# Side-chain edits in a minibinder against a Pseudomonas immunity protein

The starting design is a helical minibinder of 79 residues, set against an immunity protein 52 domain-containing protein from Pseudomonas.

Target sequence: MDTFKRFNFKLSFDKQKISRVTEQEQIDRSLAFLKAIGEIDPILKNWFLCAEGKDDGLTHNVLLDPNSLRREIASWKDSDFDVNDMSFVLWNGISDPLKGGLSITYHARSGGSLPAGIEFSEAGTLVRCLQDPRRGIVELMNTAVGLWPEISWGVVAPNEYFRKQRVFQDRQTIGWIGYCPHPLSAADFPEVVELRPIPSRGTIVVSCPGIMDEKNVQHVQVVGDTDIKLVELGLLPGRY

Starting binder sequence: MSEELKELVELAKEGKLKKVRKELMKKNYSVEEIAELVKELEKEGPELVVQLIALIKGKVFFKKFGPDDEEDFEELVYE

Co-folded model of the target and the binder:
Amino acid sequence: MDTFKRFNFKLSFDKQKISRVTEQEQIDRSLAFLKAIGEIDPILKNWFLCAEGKDDGLTHNVLLDPNSLRREIASWKDSDFDVNDMSFVLWNGISDPLKGGLSITYHARSGGSLPAGIEFSEAGTLVRCLQDPRRGIVELMNTAVGLWPEISWGVVAPNEYFRKQRVFQDRQTIGWIGYCPHPLSAADFPEVVELRPIPSRGTIVVSCPGIMDEKNVQHVQVVGDTDIKLVELGLLPGRY
Amino acid sequence: MSEELKELVELAKEGKLKKVRKELMKKNYSVEEIAELVKELEKEGPELVVQLIALIKGKVFFKKFGPDDEEDFEELVYE
């Protein structure tokens, strides 16, 4: 198998806020999200439950049979879940990550130690396989932020940068493409490529015009300076 | 690789991912052992790896581990 560069794509929920959203509303938003992102690229069009036996990983498309998702969510619940807690995992039916294989995880729990949020399992697939990765990732993030006001942070970054090169190891990073739940002024961020206001939500920040490379000193410097400024403004939260 | 892990790899290659998940939930495997399972499946072909990683993160790590363990797993699998 050929080696490829890994990226993180994580959207964090505020745990207290998401715990007040009913399970049905979370399911409705999730189906709406999966349907909307299917318009971005064919690799995002179909979403399946994972295999339970031989060759059945393509049996249950949740957009064609939403009850299959409801049953899956019910089967994942444990006795210690609060009434609105839910989680699920789906995959896009493409087996090879180099040819578009991708999974999505959803975790919403009020308790426990794991962060709540939405994550793509290997966002490098989006960078390699989308026709326009910057635009597609911005559209993915914008769509999610619109559906979940409870998103408290978003980040897309090379995995190596996210794990080892952040200026503040105990905080979030804005990364290559990030979401800050506050309005931001261009005067504070003269080096970023784009500040996209999202009405009644916050700002999507694009740090680099092309794909962020953690070995490119200028890319790393812009992201680092952005994170430092966010700390100065009191807007860069803790990592967990 | 242990004989137990080898058996899990064989189940995964047969597409029996629910059985693999049940075994990972039933027994106490380390993060390193779970990562080794994924790496061994990857050597046989990528076809089920996307699904297995999703199931591990979505159930096993969600229930049995903390955030530091999930980060350790990601570092081992995705390096």

The binder's fourth helix lies across the target's strands. Its Val50, Gln51 and Leu55 cover a patch formed by target Cys50, Val89 and Trp91, while its Phe62 rests near target His107. The acidic fifth helix faces target Lys10, Arg163 and Arg239.

All structures and shifts in binding described here come from calculation, not experiment. Each candidate is built on, and compared with, the best design so far, called the working design.

## Pro67Glu

Pro67Glu brings a predicted gain and enters the working design. In the fifth helix, proline lies against target Ser113, Leu114 and Tyr240. Glutamate keeps the Tyr240 contact, adds a hydrogen bond to it, and forms a salt bridge with target Arg239. These polar contacts may help here, though the benefit could depend on the surrounding binder residues.

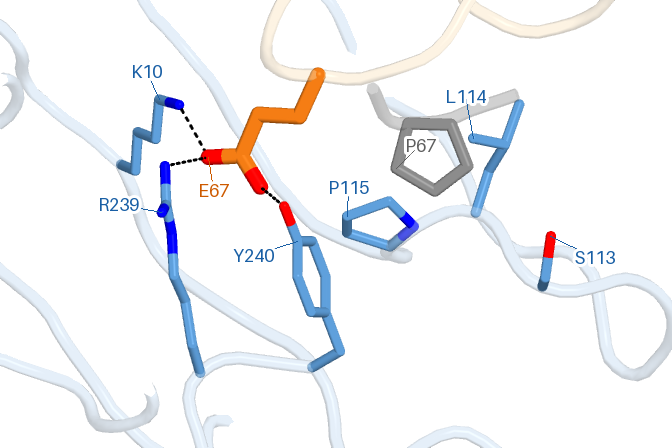
Pro67Glu near target Arg239 and Tyr240, with the old side chain gray, the new one orange and target residues blue. Throughout, dashed lines are the polar contacts of just the one model drawn; the text follows the consensus of the predictions, so the two can differ.

## Glu74Pro

With Glu74Pro, the binder is far less likely to bind, by the model, and glutamate stays. Proline still touches target Arg6 but cannot form glutamate's salt bridge to it, and binder Glu71 loses its packing against target Arg163. Proline lacks the amide hydrogen needed within a helix, so distortion of the fifth helix is a plausible cause.

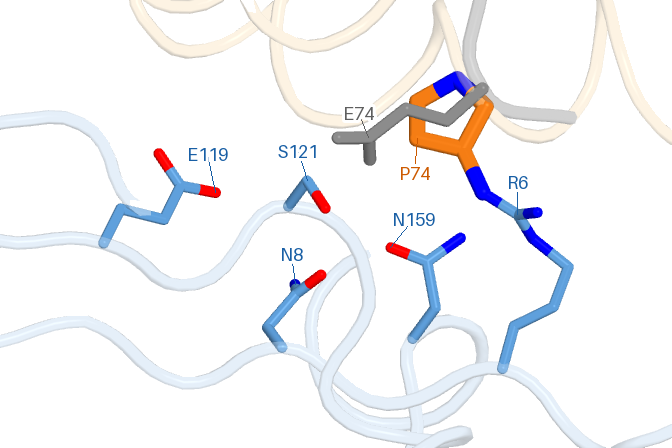
Glu74Pro beside target Arg6, Asn8 and Glu119.

## Phe62Pro

Phe62Pro yields a predicted gain and is carried forward. Phenylalanine, in the fourth helix, contacts target His107, Arg109 and Leu114, whereas proline retains only His107. Next door, binder Lys63 exchanges target Asp78 for Asp85 as its salt-bridge partner. The reduced packing does not explain the gain, but a compact residue may let this stretch settle differently.

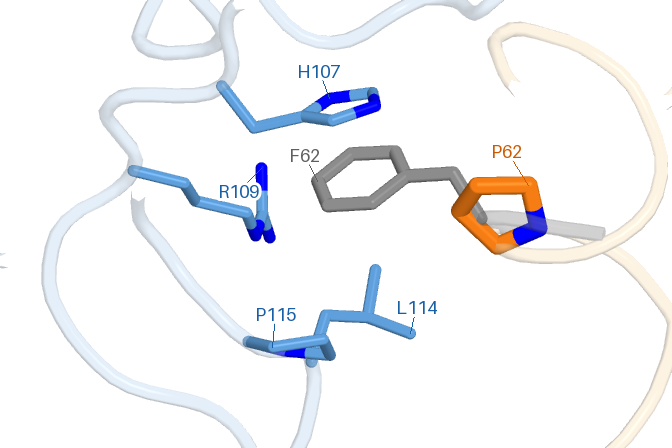
Phe62Pro with target His107, Arg109 and Leu114.

## Ala54Leu

A predicted loss follows Ala54Leu, which is set aside. Alanine, in the fourth helix, only grazes target Val89 and Ser103, while leucine presses against target Val89 and Trp91. However, the backbone hydrogen bonds from binder Glu14, Gly15 and Glu47 to the target disappear. The larger side chain probably props the surfaces apart, despite its suitable hydrophobic character.

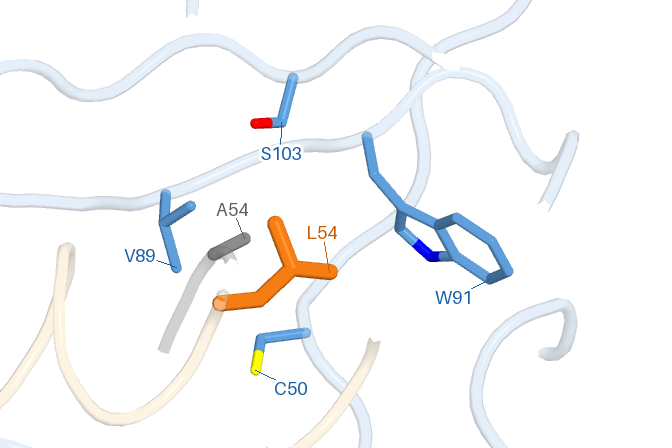
Ala54Leu facing target Val89, Trp91 and Ser103.

## Leu48Ser, Val50Ile and Gln51Asn

Together, Leu48Ser, Val50Ile and Gln51Asn produce a large predicted loss, and none is kept. All lie in the fourth helix. Serine gives up leucine's faint contact with target Ala51. Isoleucine touches target Ser95 and Pro97, leaving valine's contacts with Trp91, Gly101 and Leu102. Asparagine still meets target Trp91 but loses Cys50 and the hydrogen bond to the Ala51 backbone. The patch appears less well fitted, although no single edit can be blamed.

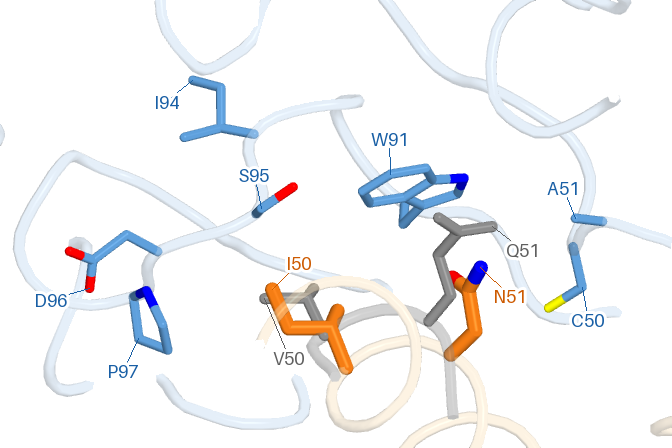
Val50Ile and Gln51Asn near target Cys50, Ala51, Trp91 and Pro97.

## Glu67Tyr

Glu67Tyr leaves predicted binding essentially unchanged, so the working design keeps glutamate. Salt bridges to target Lys10 and Arg239 and a hydrogen bond to Tyr240 give way to ring packing against Pro115 and Tyr240. This site seems to accept nonpolar contact in place of charge pairing.

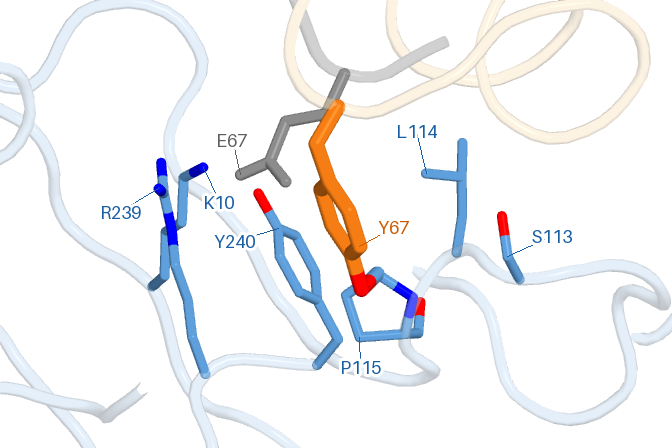
Glu67Tyr among target Lys10, Pro115, Arg239 and Tyr240.

## Glu79Lys

The candidate carrying Glu79Lys is more likely to bind, by the model, and becomes the working design. Glutamate at the binder's C-terminus has no stable partner. Lysine lies against target Met1, and its backbone forms hydrogen bonds with target Met1 and Thr3. Because those bonds do not require lysine's charge, the edit may act by repositioning the tail.

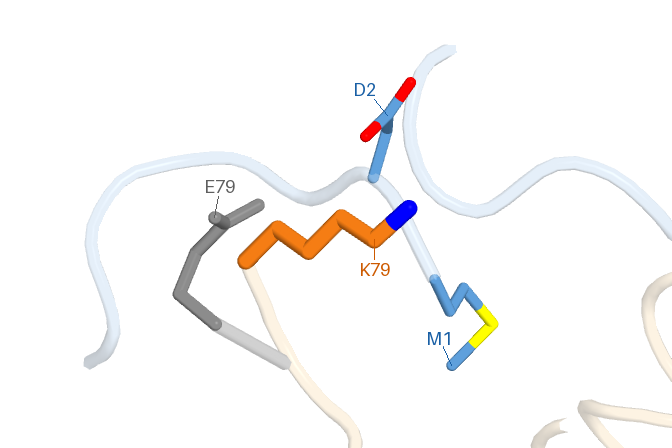
Glu79Lys beside target Met1 and Asp2.

## Gln51Ser, Leu55Ile and Pro62Leu

Combining Gln51Ser, Leu55Ile and Pro62Leu gives a steep predicted loss, and the fourth helix stays as it was. Serine preserves the contact with target Cys50 and the hydrogen bond to Ala51, but no longer reaches Trp91. Isoleucine meets target Cys50 just as leucine does. At binder position 62, leucine keeps target His107, loses Leu114 and makes a backbone hydrogen bond to Arg109. Reduced cover of Trp91 may contribute, but the edits' effects cannot be separated.

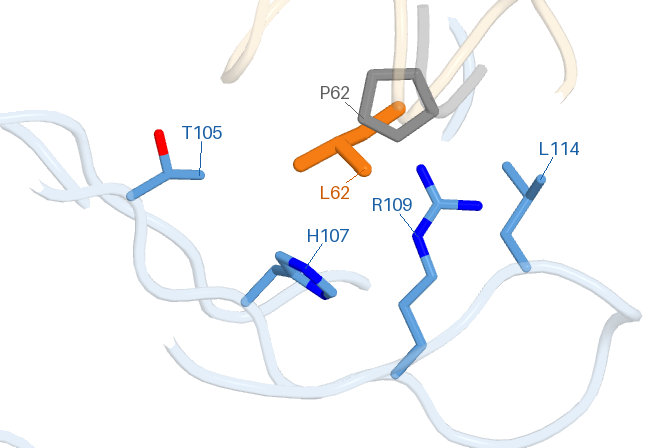
Pro62Leu with target His107, Arg109 and Leu114.

## Leu48Tyr, Ala54Gly and Tyr78Arg

Leu48Tyr, Ala54Gly and Tyr78Arg together deliver a predicted gain, and all are adopted. Tyr48 turns a faint touch on target Ala51 into packing and hydrogen-bonds to the backbone of target Asp55. Gly54, like alanine, only skims the strands. In the tail, arginine keeps target Arg6 but drops tyrosine's contacts with Met1, Thr3 and Glu122. Binder Val50 also regains target Gly101 and Leu102. Closer seating of the fourth helix is a reasonable inference, though credit belongs to the set.

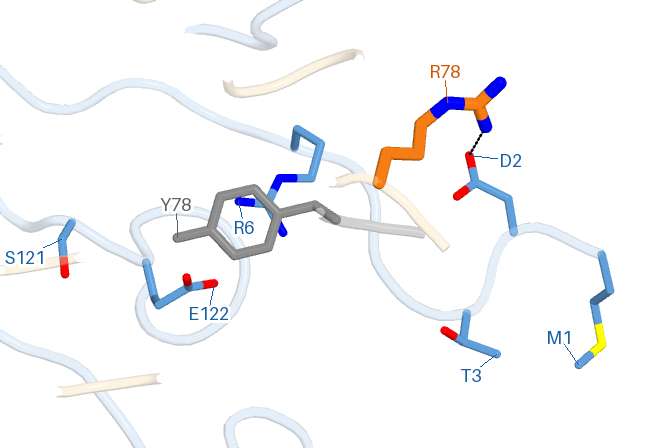
Tyr78Arg near target Met1, Thr3, Arg6 and Glu122.

## Glu74Asp

Glu74Asp makes no appreciable difference to predicted binding and is not retained. Glutamate contacts target Asn159 and pairs with Arg6, but also sits near the like-charged Glu119. The shorter aspartate only brushes target Arg6, Asn8 and Asn159. The salt bridge thus appears dispensable, which supports a backbone explanation for the earlier proline result.

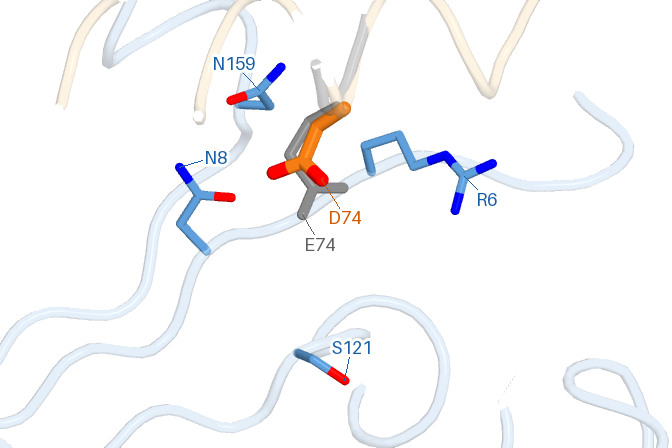
Glu74Asp beside target Arg6, Asn8 and Asn159.

## Gln51Met

Gln51Met makes the binder less likely to bind, by the model, so glutamine remains. Methionine covers target Cys50 and Trp91 and adds packing on Ala51, but lacks glutamine's hydrogen bond to the Ala51 backbone. This isolated edit suggests that the site wants a polar tip as well as a long side chain.

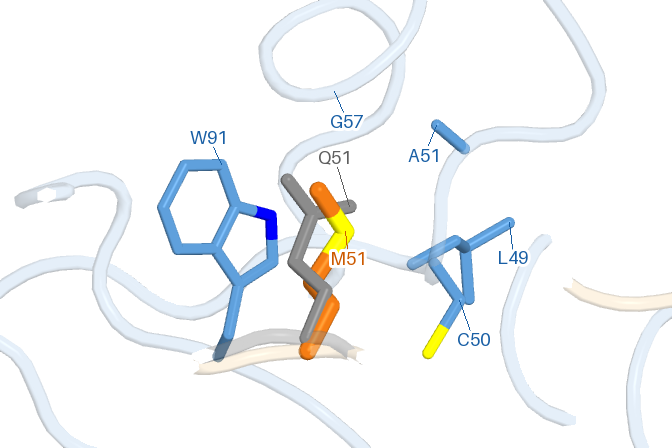
Gln51Met against target Cys50, Ala51 and Trp91.

## Glu67Pro

Restoring the original residue with Glu67Pro is neutral in the prediction, and glutamate is kept. Proline holds on to target Leu114 but gives up Pro115 and the salt bridge to Arg239. The earlier advantage of glutamate therefore seems to depend on context, perhaps because binder Asp68 and Glu71 now also pair with target Arg239.

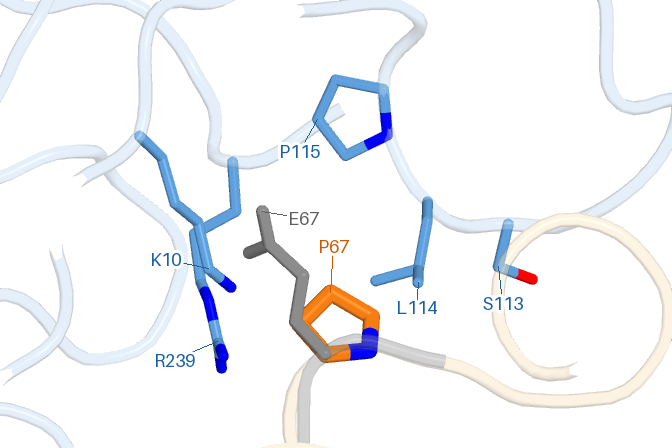
Glu67Pro near target Leu114, Pro115 and Arg239.

## Asp72Arg

For Asp72Arg the result is a predicted loss, and the edit is dropped. Aspartate, in the fifth helix, forms a salt bridge with target Arg163, whereas arginine finds no lasting partner. Binder Glu75 takes up Arg163, but binder Glu71 loses its bonds to target Asn159 and Arg166. A positive charge facing this basic surface probably unsettles the neighboring contacts.

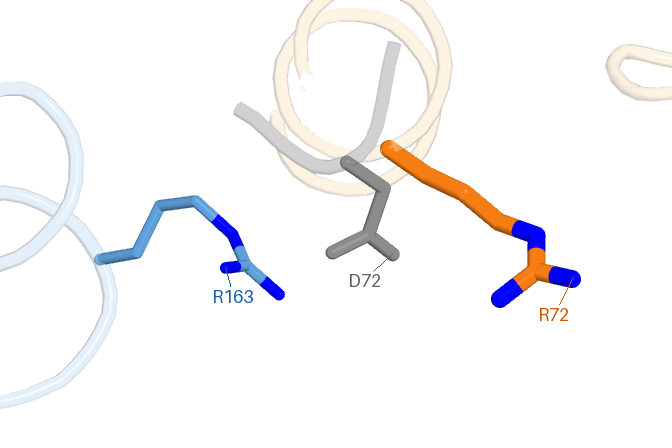
Asp72Arg opposite target Arg163.

## Arg21Leu

Predicted binding holds level with Arg21Leu, and the working design is unchanged. Both side chains pack against target Trp76 from the second helix, but leucine cannot keep the salt bridge to target Asp82. Binder Lys63 pairs with Asp82 instead, which may compensate.

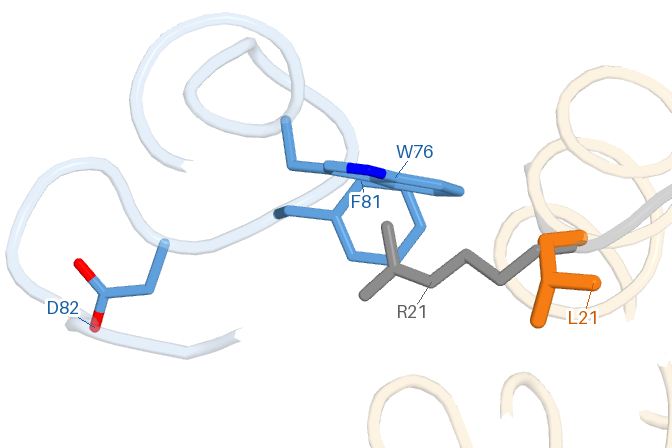
Arg21Leu with target Trp76, Phe81 and Asp82.

## Glu14Met

Glu14Met registers as neither a predicted gain nor a loss and is not adopted. This residue in the first helix bonds backbone to backbone with target Lys54. Methionine does the same, which probably explains why the side chain matters little.

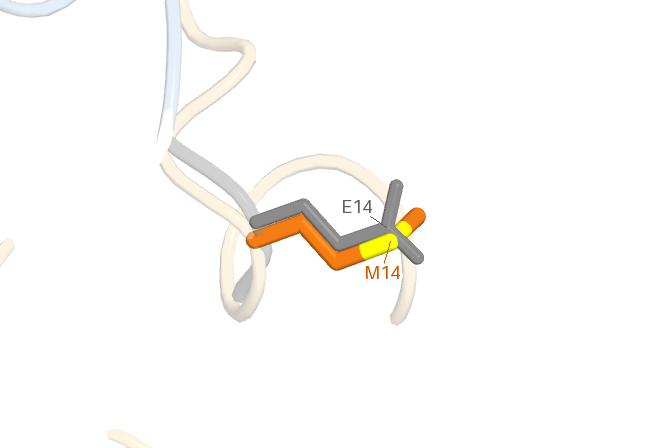
Glu14Met, with no target residue near enough to be drawn.

## Glu47Asn, Gln51Tyr and Glu71Phe

The candidate with Glu47Asn, Gln51Tyr and Glu71Phe is far less likely to bind, by the model, and is discarded. Beforehand, binder Glu47 makes a backbone hydrogen bond to target Ser95, Gln51 anchors the Trp91 patch, and Glu71 forms salt bridges with target Arg166 and Arg239. The edited binder cannot be placed reliably, so its contacts are unknown. Disturbing the fourth and fifth helices at once may be too much, but individual effects remain unresolved.

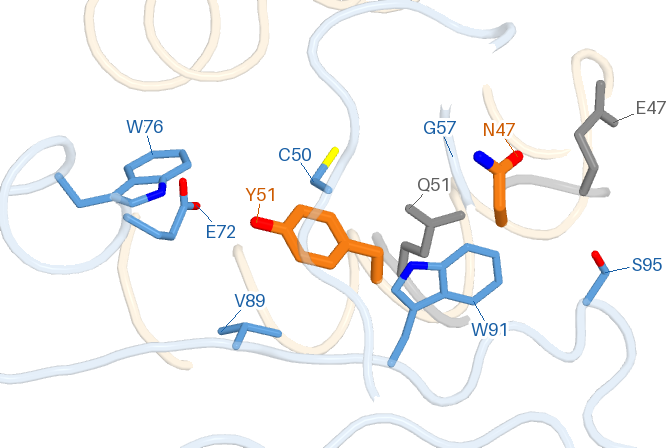
Gln51Tyr and Glu47Asn with target Cys50, Trp91 and Ser95.

## The final design

The best design overall carries Leu48Tyr, Ala54Gly, Phe62Pro, Pro67Glu, Tyr78Arg and Glu79Lys. It shows a large predicted gain over the start, and its interface is modelled with confidence.

Final binder sequence: MSEELKELVELAKEGKLKKVRKELMKKNYSVEEIAELVKELEKEGPEYVVQLIGLIKGKVFPKKFGEDDEEDFEELVRK

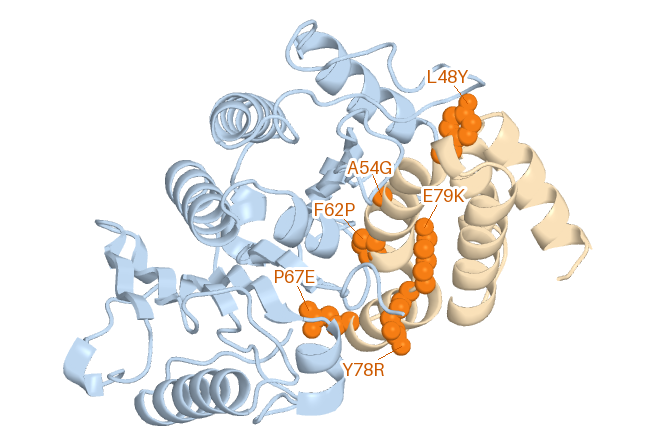
The final complex, with the target pale blue, the binder pale orange and side chains that differ from the start as orange spheres.

## What the target wants from a binder

The predictions favor a fourth helix seated closely on target Cys50, Val89 and Trp91. Binder Val50 and Leu55 supply hydrophobic packing, and Gln51 combines reach with a hydrogen bond to the target backbone. Every candidate replacing that glutamine gives a predicted loss, though only methionine is tested alone. Position 54 appears to need a very small residue, and proline is preferred to phenylalanine at 62. Tyrosine at 48 adds packing and a hydrogen bond, but is supported only in combination.

In the fifth helix, the predictions favor acidic side chains toward target Arg163, Arg166 and Arg239, most clearly at binder position 72, with Asp68 and Glu71 completing the network. Lysine is preferred to glutamate at 79, although its contacts do not persist in the final model. Binder positions 14, 21 and 67 tolerate the alternatives tried, and 74 accepts either acid.

The features to avoid are bulk at binder position 54, loss of the polar tip at 51, a positive charge at 72 and proline at 74. Added hydrophobic contact does not appear to pay when it displaces hydrogen bonds to the target's backbone.